# Shaping an antibody interface against a bacterial DNA methyltransferase

The target was a bacterial 6-O-methylguanine DNA methyltransferase DNA binding domain protein.

Target sequence: MKNKKDNIFEEIYKIVKKIPCGKVATYGQIAIMIGNPRLSRVVGYAMSSCPYKDVPCHRVVNRFGELAKTFGENGSEEQKIRLENEEVYVEESGCVDLKEYIWNGK

The binder was an antibody Fv, with residues numbered sequentially along each chain.

Starting sequences: VH: EVQLVQSGAEVKKPGESLKISCKGSGYTFVHRWIGWVRQMPGKGLEWMGIIDTDDSDIRYSPSFQGQVTISADKSITTAYLQWSSLKASDTAMYYCARLDDFEFDMYWGQGTLVTVSS VL: DIVMTQTPLSSPVTLGQPASISCRSSQSLDENYGFIFLSWLQQRPGQPPRLLIYDLSSRFSGVPDRFSGSGAGTDFTLKISRVEAEDVGVYYCMQDTHDPYTFGGGTKVEIK

Co-folded model of the target and the binder:
């Protein structure tokens, strides 16, 4: 059971590594790229559990542009700082404007 | 703090219409799913349907499709469940529940008792 | 629709003793790379339901560690390691793997 979770997480991290600096992707977008759009909650688990500093898990947001409450040690504040360091603006609502920042998947 | 506050108990007669409400607070109402659940007296829980509060996409359970209408008004952070013509068999407790689809959580309203009798 | 069958219907338990509640699905819920989207809810007398366990074995915020969930395929279990008076109520399993979401019929836990 855990080994299956670890395998899918590594596939997710390979895709997340492709998200450019200054862009974001949604959990659903990544689920589609794995080949199963029903996996967005699994993508969420992978982002909150991410052990790698070189995988830009902070660039993944929900379908509304909201930051994750469980990101890293400090939750959405840590994610916000990382995004703003990459010139991705986080609105007072805690959301990123997907029209401006969404990655096209390429 | 997340709260879902439902409208008060209703006593109705068969054939009457009814619209009950579920108002959210303590979170952004939009960007969430609101579901409605029926509990008939002394019985278990039944999903009736779920609405995306942002785009009003609705998924009804098959046994409730065409029997009720689920809707939402995000300007007042409120979801609704309505009947055009109540039946005695609609007597039940009705709960709303908020769901988050990426960091799963679930919060419930206090329930609305609907009694339909002659 | 996926049918969720709970056993037992009633579980009288002595305080401080364990309780075990079973839930069986009509189809395998094991379709998501080892993730199983099955929840357990508690409904205390006169109260709305509340979430205890989600995604098979994850405890929801504020839920005591005496509650644990497990299972695979079509067979799932909620365990209460030491039943307390506040644990009296009806427990429901719920699957959100397939539309529509469906509940089990409930298991009443009561103190004997």
């Amino acid at each position: 059971m855990k080994n299956k979770k670890d395998n899918i997480f590594e596939e997710i991290y390979k895709i997340v590594k492709k998200i450019p600096c200054g862009k974001v992707a949604t959990y659903g977008q990544i689920a589609i790229m794995i080949g199963n759009p029903r996996l967005s909650r699994v993508v969420g688990y992978a982002m909150s559990s991410c052990p790698y500093k070189d995988v830009p898990c902070h660039r993944v947001v929900n379908r509304f542009g909201e930051l994750a409450k469980t990101f890293g040690e400090n939750g959405s504040e840590e994610q916000k700082i990382r995004l703003e360091n990459e010139e991705v603006y986080v609105e007072e609502s805690g959301c990123v404007d997907l029209k401006e920042y969404i990655w096209n998947g390429k | 703090e997340v709260q879902l506050v439902q409208s008060g108990a209703e006593v109705k007669k068969p054939g009457e219409s009814l619209k009950i409400s579920c108002k959210g607070s303590g979170y952004t109402f939009v960007h969430r799913w609101i579901g409605w659940v029926r509990q008939m007296p002394g019985k278990g829980l039944e999903w009736m349907g779920i609405i995306d509060t942002d785009d009003s996409d609705i998924r009804y359970s098959p046994s409730f499709q065409g029997q009720v209408t689920i809707s939402a008004d995000k300007s007042i952070t409120t979801a609704y469940l309505q009947w055009s013509s109540l039946k005695a068999s609609d007597t039940a407790m009705y709960y709303c529940a908020r769901l988050d689809d990426f960091e799963f959580d679930m919060y419930w309203g206090q329930g609305t008792l609907v009694t339909v009798s002659s | 629709d996926i049918v969720m069958t709970q056993t037992p219907l009633s579980s009288p338990v002595t305080l401080g003793q364990p309780a075990s509640i079973s839930c069986r699905s009509s189809q395998s819920l094991d379709e998501n790379y080892g993730f199983i989207f099955l929840s357990w809810l508690q409904q205390r007398p006169g109260q709305p339901p509340r979430l205890l366990i989600y995604d098979l074995s994850s405890r929801f915020s504020g839920v005591p560690d005496r509650f644990s969930g497990s299972g695979a395929g079509t067979d799932f279990t909620l365990k209460i390691s030491r039943v307390e008076a506040e644990d009296v109520g009806v427990y429901y399993c719920m699957q959100d793997t397939h539309d529509p979401y469906t509940f089990g019929g409930g298991t009443k836990v009561e103190i004997k």

The site combined a largely hydrophobic helical surface (Ile8, Phe9, Val42 and Tyr45), the positively charged Arg41, nearby Tyr27, and a loop stretch from Arg63 to Thr70. Below, binder residues are marked heavy or light, and all others belong to the target.

Each trial was compared with the parent sequence, meaning the best design up to that point. All structures were predicted, and every effect came from comparing those models rather than from measurement.

## Around Arg41

In the first trial, proline in place of heavy Phe102 had a favorable predicted effect on binding. The phenylalanine, in CDR-H3, had rested against Tyr27 and Asn62. Proline kept only Tyr27, but neighboring heavy Asp101 gained a salt bridge to Arg41. Proline restricts the backbone and may have held the loop in a shape suited to that pairing. The change was carried forward.

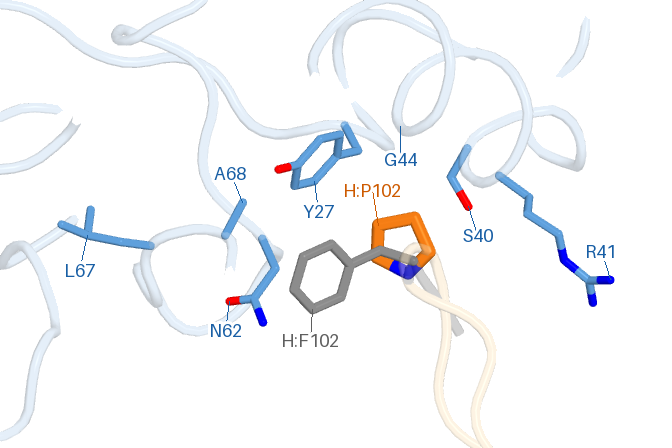
Proline (orange) in place of heavy Phe102 (gray), with target residues in blue, including Tyr27, Arg41 and Asn62. Only one of the repeated predictions is pictured each time, with dashes for its possible hydrogen bonds; the description keeps to bonds found in a majority of the models.

The variant with valine in place of light Phe37 was predicted to be a far worse binder than the parent sequence. This CDR-L1 ring had lain against Arg41, and aromatic faces suit arginine's flat charged group. Valine was probably too short to offer that support, although the variant could not be placed reliably enough to read its contacts.

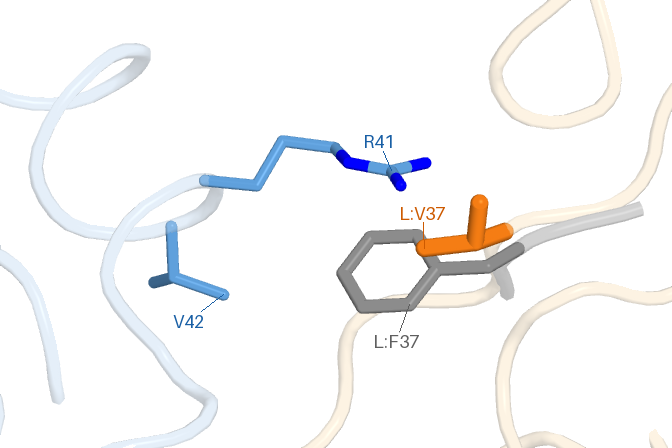
Valine in place of light Phe37, overlaid on the parent pose beside Arg41 and Val42.

## The Arg63 to Lys69 stretch and Tyr45

A variant with leucine in place of heavy Val30 and glutamate in place of light Asp30 was expected to bind far more weakly than the parent sequence. Leucine lost the valine's faint contact with Phe64, while neither acid at light position 30 engaged the target steadily. Elsewhere, light Asp55 settled against Arg41, and heavy Glu103 lost its hydrogen bond to the Thr70 backbone. These small shifts did not readily explain so large a drop.

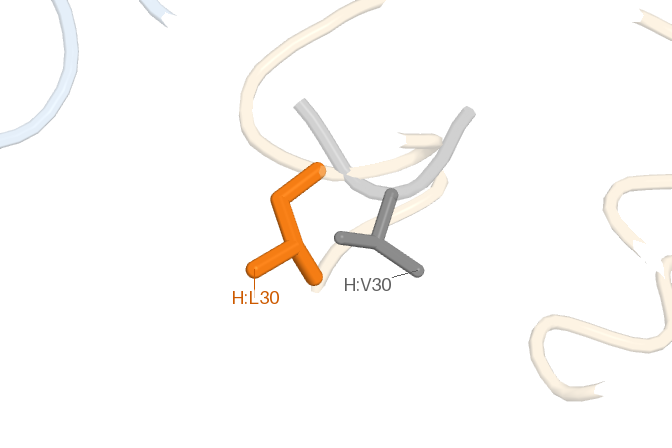
Leucine in place of heavy Val30, with the parent binder overlaid on the new pose and no target residue near enough to draw.

With tyrosine in place of heavy Arg32 and asparagine in place of light Ser58, modelled binding was stronger than for the parent sequence. The CDR-H1 arginine had paired with Glu66 but sat near the like charge of Lys69. Tyrosine gave up the salt bridge and hydrogen bonded to Lys69. In CDR-L2, asparagine made a hydrogen bond to Tyr45, which serine had only grazed. Heavy Pro102 also gained contact with Ser40 and Arg41 as heavy Phe104 left Arg41. Relief of repulsion, the new bonds or both may have helped, and the two changes were kept.

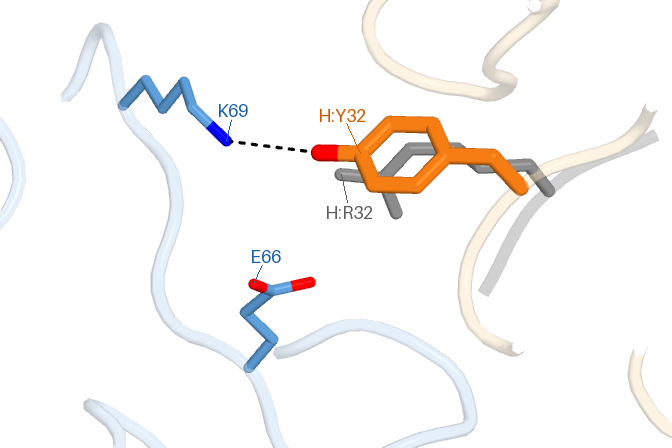
Tyrosine in place of heavy Arg32, with Glu66 and Lys69.

For asparagine in place of heavy Asp52, the computed effect on binding was strongly unfavorable. The CDR-H2 salt bridge to Arg63 dwindled to a glancing contact, and the binder shifted on the target. Asparagine is nearly the size of aspartate but neutral, so the charge itself appeared to matter.

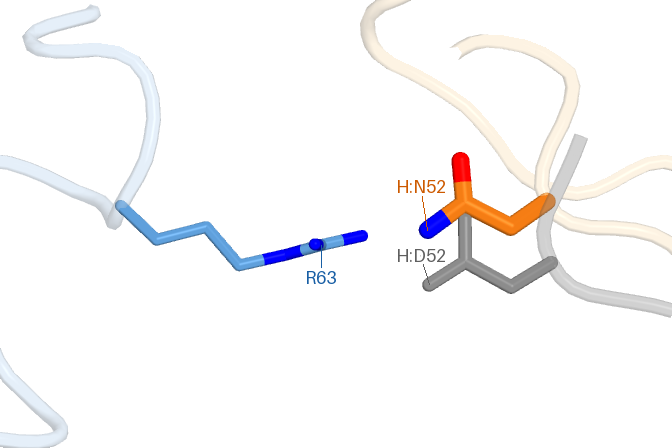
Asparagine in place of heavy Asp52, with Arg63.

Glutamine in place of light Tyr54 gave a worse predicted binder than the parent sequence. This framework tyrosine had only brushed Tyr45, and glutamine made no lasting contact. Heavy Glu103 gained a salt bridge to Lys69 and heavy Phe104 returned to Arg41, so the contacts explained the loss poorly. The ring may have supported the surrounding loops.

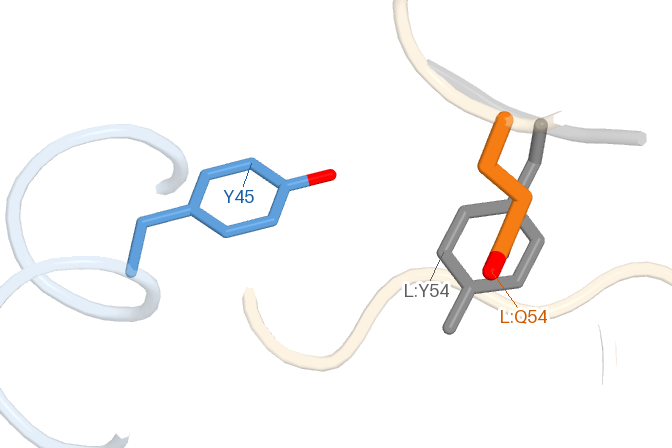
Glutamine in place of light Tyr54, with Tyr45.

## The N-terminal helix and the target's arginines

The variant with glutamate in place of heavy Asp52 and isoleucine in place of light Gly34 was expected to show much weaker binding than the parent sequence. Glutamate kept the charge yet lost the bridge to Arg63, suggesting that side chain length mattered too. Isoleucine pressed against Lys4 and Lys5, which glycine had scarcely reached. Light Tyr33 lost Ile8, and Ser40 traded its contact with heavy Pro102 for a hydrogen bond to heavy Asp101. The broken bridge was a likely cause, but replacing a flexible glycine could also have contributed.

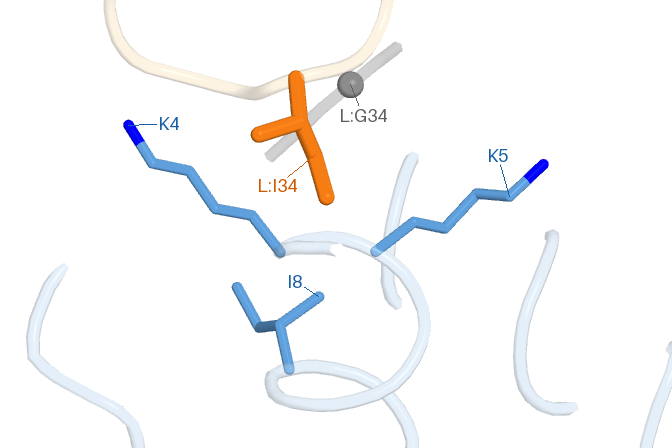
Isoleucine in place of light Gly34, with Lys4, Lys5 and Ile8.

With glutamine in place of heavy Asp101 and isoleucine in place of light Tyr33, predicted binding was far weaker than for the parent sequence. Glutamine lay against Arg41 but could not form the salt bridge. Isoleucine retained Leu39 while losing Ile8 and the tyrosine's main-chain hydrogen bond with Lys5. Heavy Pro102 left Ser40, and gains between heavy Glu103 and Lys69 and between heavy Phe104 and Arg41 evidently did not compensate. Either change could have been responsible.

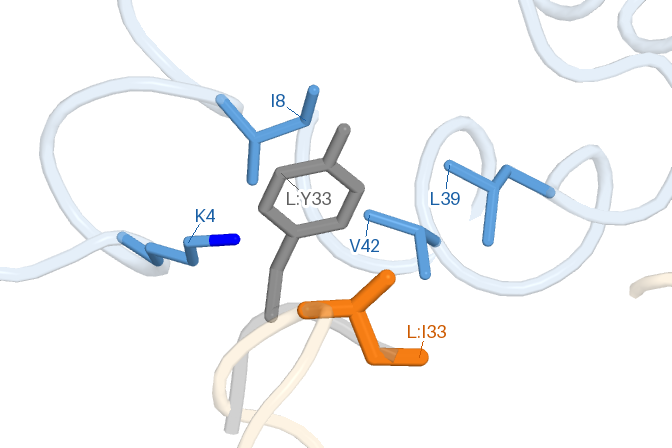
Isoleucine in place of light Tyr33, with Lys4, Ile8, Leu39 and Val42.

## Phe64 and the adjoining loop

Alanine in place of heavy Val30, tyrosine in place of heavy Asp54 and asparagine in place of heavy Asp100 together had a favorable predicted effect on binding. Alanine, like valine, only skimmed Phe64, and heavy position 100 had no stable contact before or after. Tyrosine took over the aspartate's contact with Phe64, where an aromatic ring plausibly made a better partner than a carboxylate, though no trial isolated it. Heavy Phe104 regained Arg41 as heavy Pro102 withdrew from Ser40 and Arg41. All three changes entered the parent sequence.

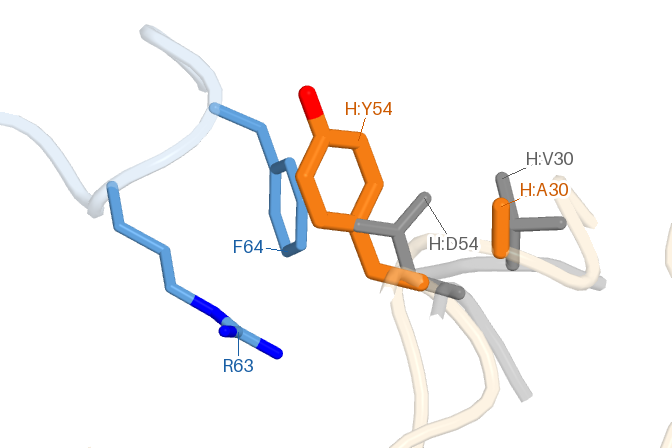
Tyrosine in place of heavy Asp54 and alanine in place of heavy Val30, with Arg63 and Phe64.

The variant with glutamine in place of heavy Glu103 was modelled as about as good a binder as the parent sequence. Glutamate had nestled against Ala68 and Lys69, hydrogen bonding to Thr70 and to the backbone of Lys69 and Thr70. Glutamine bonded to Tyr27 instead, which may have offset the loss. With no clear gain, glutamate stayed.

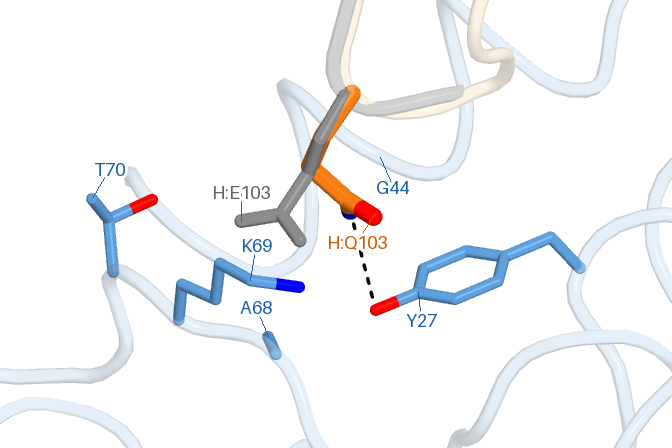
Glutamine in place of heavy Glu103, with Tyr27, Ala68, Lys69 and Thr70.

A variant with valine in place of heavy His31, tryptophan in place of heavy Asp52 and leucine in place of light Asn58 was expected to bind far more weakly than the parent sequence. Histidine had touched Phe64 and hydrogen bonded to Glu66, aspartate had paired with Arg63, and asparagine had bonded to Tyr45. No trustworthy pose emerged, so the new contacts were unknown, but these hydrophobic replacements were unlikely to reproduce the polar pairings.

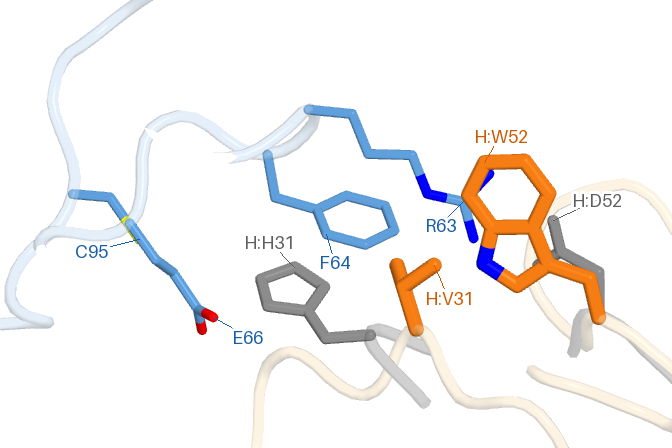
Valine in place of heavy His31 and tryptophan in place of heavy Asp52, overlaid on the parent pose beside Arg63, Phe64, Glu66 and Cys95.

## CDR-H3 and its surroundings

With glutamate in place of heavy Asp101 and asparagine in place of heavy Phe104, computed binding was weaker than for the parent sequence. Glutamate preserved the bridge to Arg41, asparagine still touched that arginine, and heavy Pro102 gained Gly44. However, heavy Glu103 lost Ala68 and its hydrogen bonding to Thr70. The longer acid or the missing ring may have rearranged the loop, so an intact salt bridge was no guarantee.

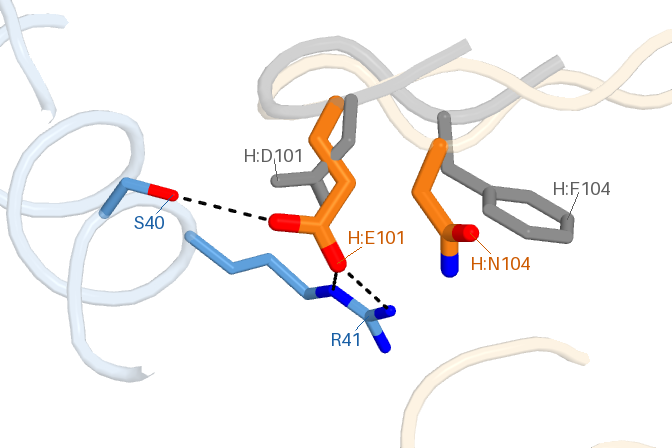
Glutamate in place of heavy Asp101 and asparagine in place of heavy Phe104, with Ser40 and Arg41.

For proline in place of heavy Asp101, tyrosine in place of heavy Phe104 and glutamine in place of light His98, the predicted effect on binding was strongly unfavorable. Proline hardly reached Arg41, tyrosine maintained the ring's contact with it, and light position 98 had no steady partner in either form. Heavy Glu103 lost its packing against Lys69 and its bond to the Thr70 backbone. The missing salt bridge and consecutive prolines in the loop were plausible causes, though neither was tested alone.

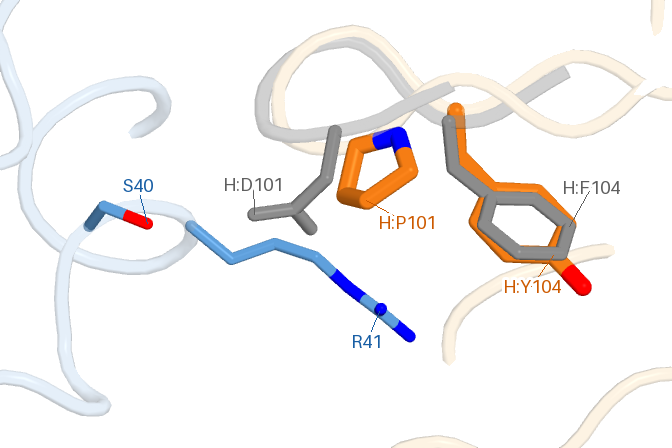
Proline in place of heavy Asp101 and tyrosine in place of heavy Phe104, with Ser40 and Arg41.

Tyrosine in place of heavy His31, glutamine in place of heavy Asp101 and tyrosine in place of light Phe37 gave a worse predicted binder than the parent sequence. Heavy Tyr31 spread over Phe64, Glu66 and Cys95 but lacked the histidine's hydrogen bond to Glu66. Light Tyr37 stayed against Arg41, while glutamine again reduced the salt bridge to simple contact. The broader packing apparently did not repay the lost polar interactions.

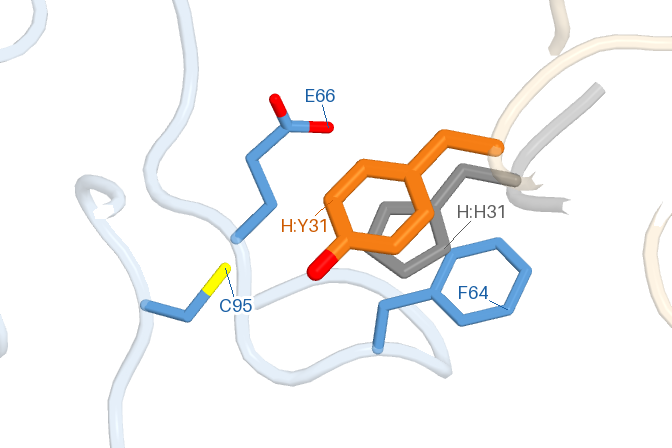
Tyrosine in place of heavy His31, with Phe64, Glu66 and Cys95.

The variant with lysine in place of heavy Pro102 was expected to show weaker binding than the parent sequence. Lysine still met Tyr27, but heavy Asp101 lost its bridge to Arg41, and heavy Glu103 lost Ala68 and its bond to the Lys69 backbone. The bridge had also been absent with phenylalanine here, supporting the idea that proline organized its neighbors. A positive charge near Arg41 may have added to the cost.

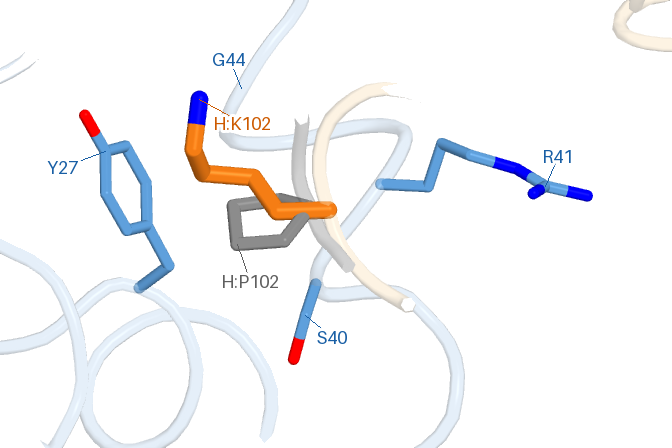
Lysine in place of heavy Pro102, with Tyr27, Ser40, Arg41 and Gly44.

With proline in place of heavy Thr53, aspartate in place of heavy Asn100 and glutamate in place of light Asp30, modelled binding was weaker than for the parent sequence. None of these positions had held a steady contact, and only the aspartate gained one, a salt bridge to Lys69. Light Tyr33 lost its main-chain bond with Lys5. Proline may have strained CDR-H2, or glutamate may have disturbed CDR-L1, but the contacts left the cause open.

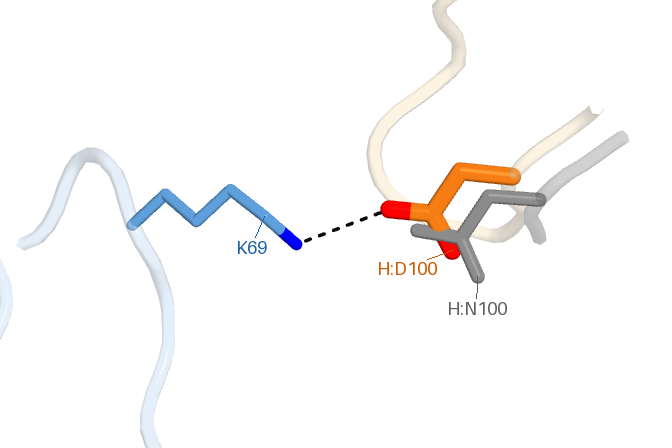
Aspartate in place of heavy Asn100, with Lys69.

## The whole interface

The best design came from the ninth trial, and its predicted binding was far better than the start's, with a confidently modelled interface. It carried heavy Ala30, Tyr32, Tyr54, Asn100 and Pro102, together with light Asn58.

Final sequences: VH: EVQLVQSGAEVKKPGESLKISCKGSGYTFAHYWIGWVRQMPGKGLEWMGIIDTYDSDIRYSPSFQGQVTISADKSITTAYLQWSSLKASDTAMYYCARLNDPEFDMYWGQGTLVTVSS VL: DIVMTQTPLSSPVTLGQPASISCRSSQSLDENYGFIFLSWLQQRPGQPPRLLIYDLSNRFSGVPDRFSGSGAGTDFTLKISRVEAEDVGVYYCMQDTHDPYTFGGGTKVEIK

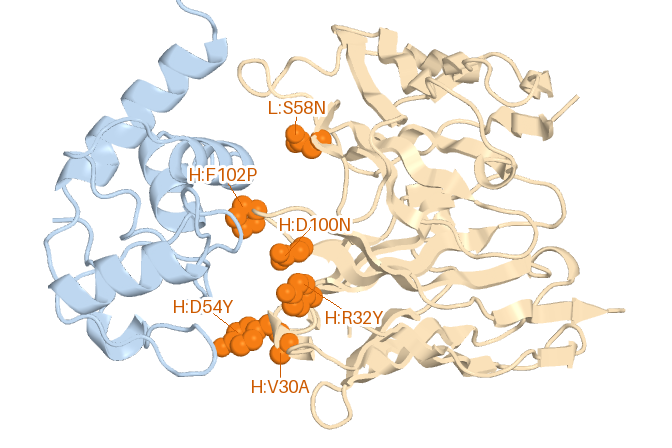
The final complex, with the target in pale blue, the binder in pale orange and side chains that differ from the start as orange spheres.

The predictions favored short acidic side chains facing the target's arginines: heavy Asp52 at Arg63, and heavy Asp101, light Asp55 and light Asp96 at Arg41. They also favored aromatic rings against Arg41, most clearly light Phe37 and more tentatively heavy Phe104, with proline at heavy position 102 beside Tyr27.

Aromatic residues covered the hydrophobic surfaces, with heavy Tyr54 on Phe64, light Tyr33 on Ile8 and Leu39, and light Phe35 on Phe9, Val42 and Tyr45. Light Phe35, Asp55 and Asp96 were never varied, so their roles rested on contacts alone. Hydrogen bonds joined heavy His31 to Glu66, light Asn58 to Tyr45, and heavy Glu103 to Lys69 and Thr70, although glutamine served about as well at that last position.

The predictions argued against removing the charge of heavy Asp52, removing the ring of light Phe37 or light Tyr54, and putting lysine at heavy position 102. Every combination that replaced heavy Asp52 or Asp101 also fared worse, even with glutamate, and extra packing did not make up for a broken pairing with either arginine.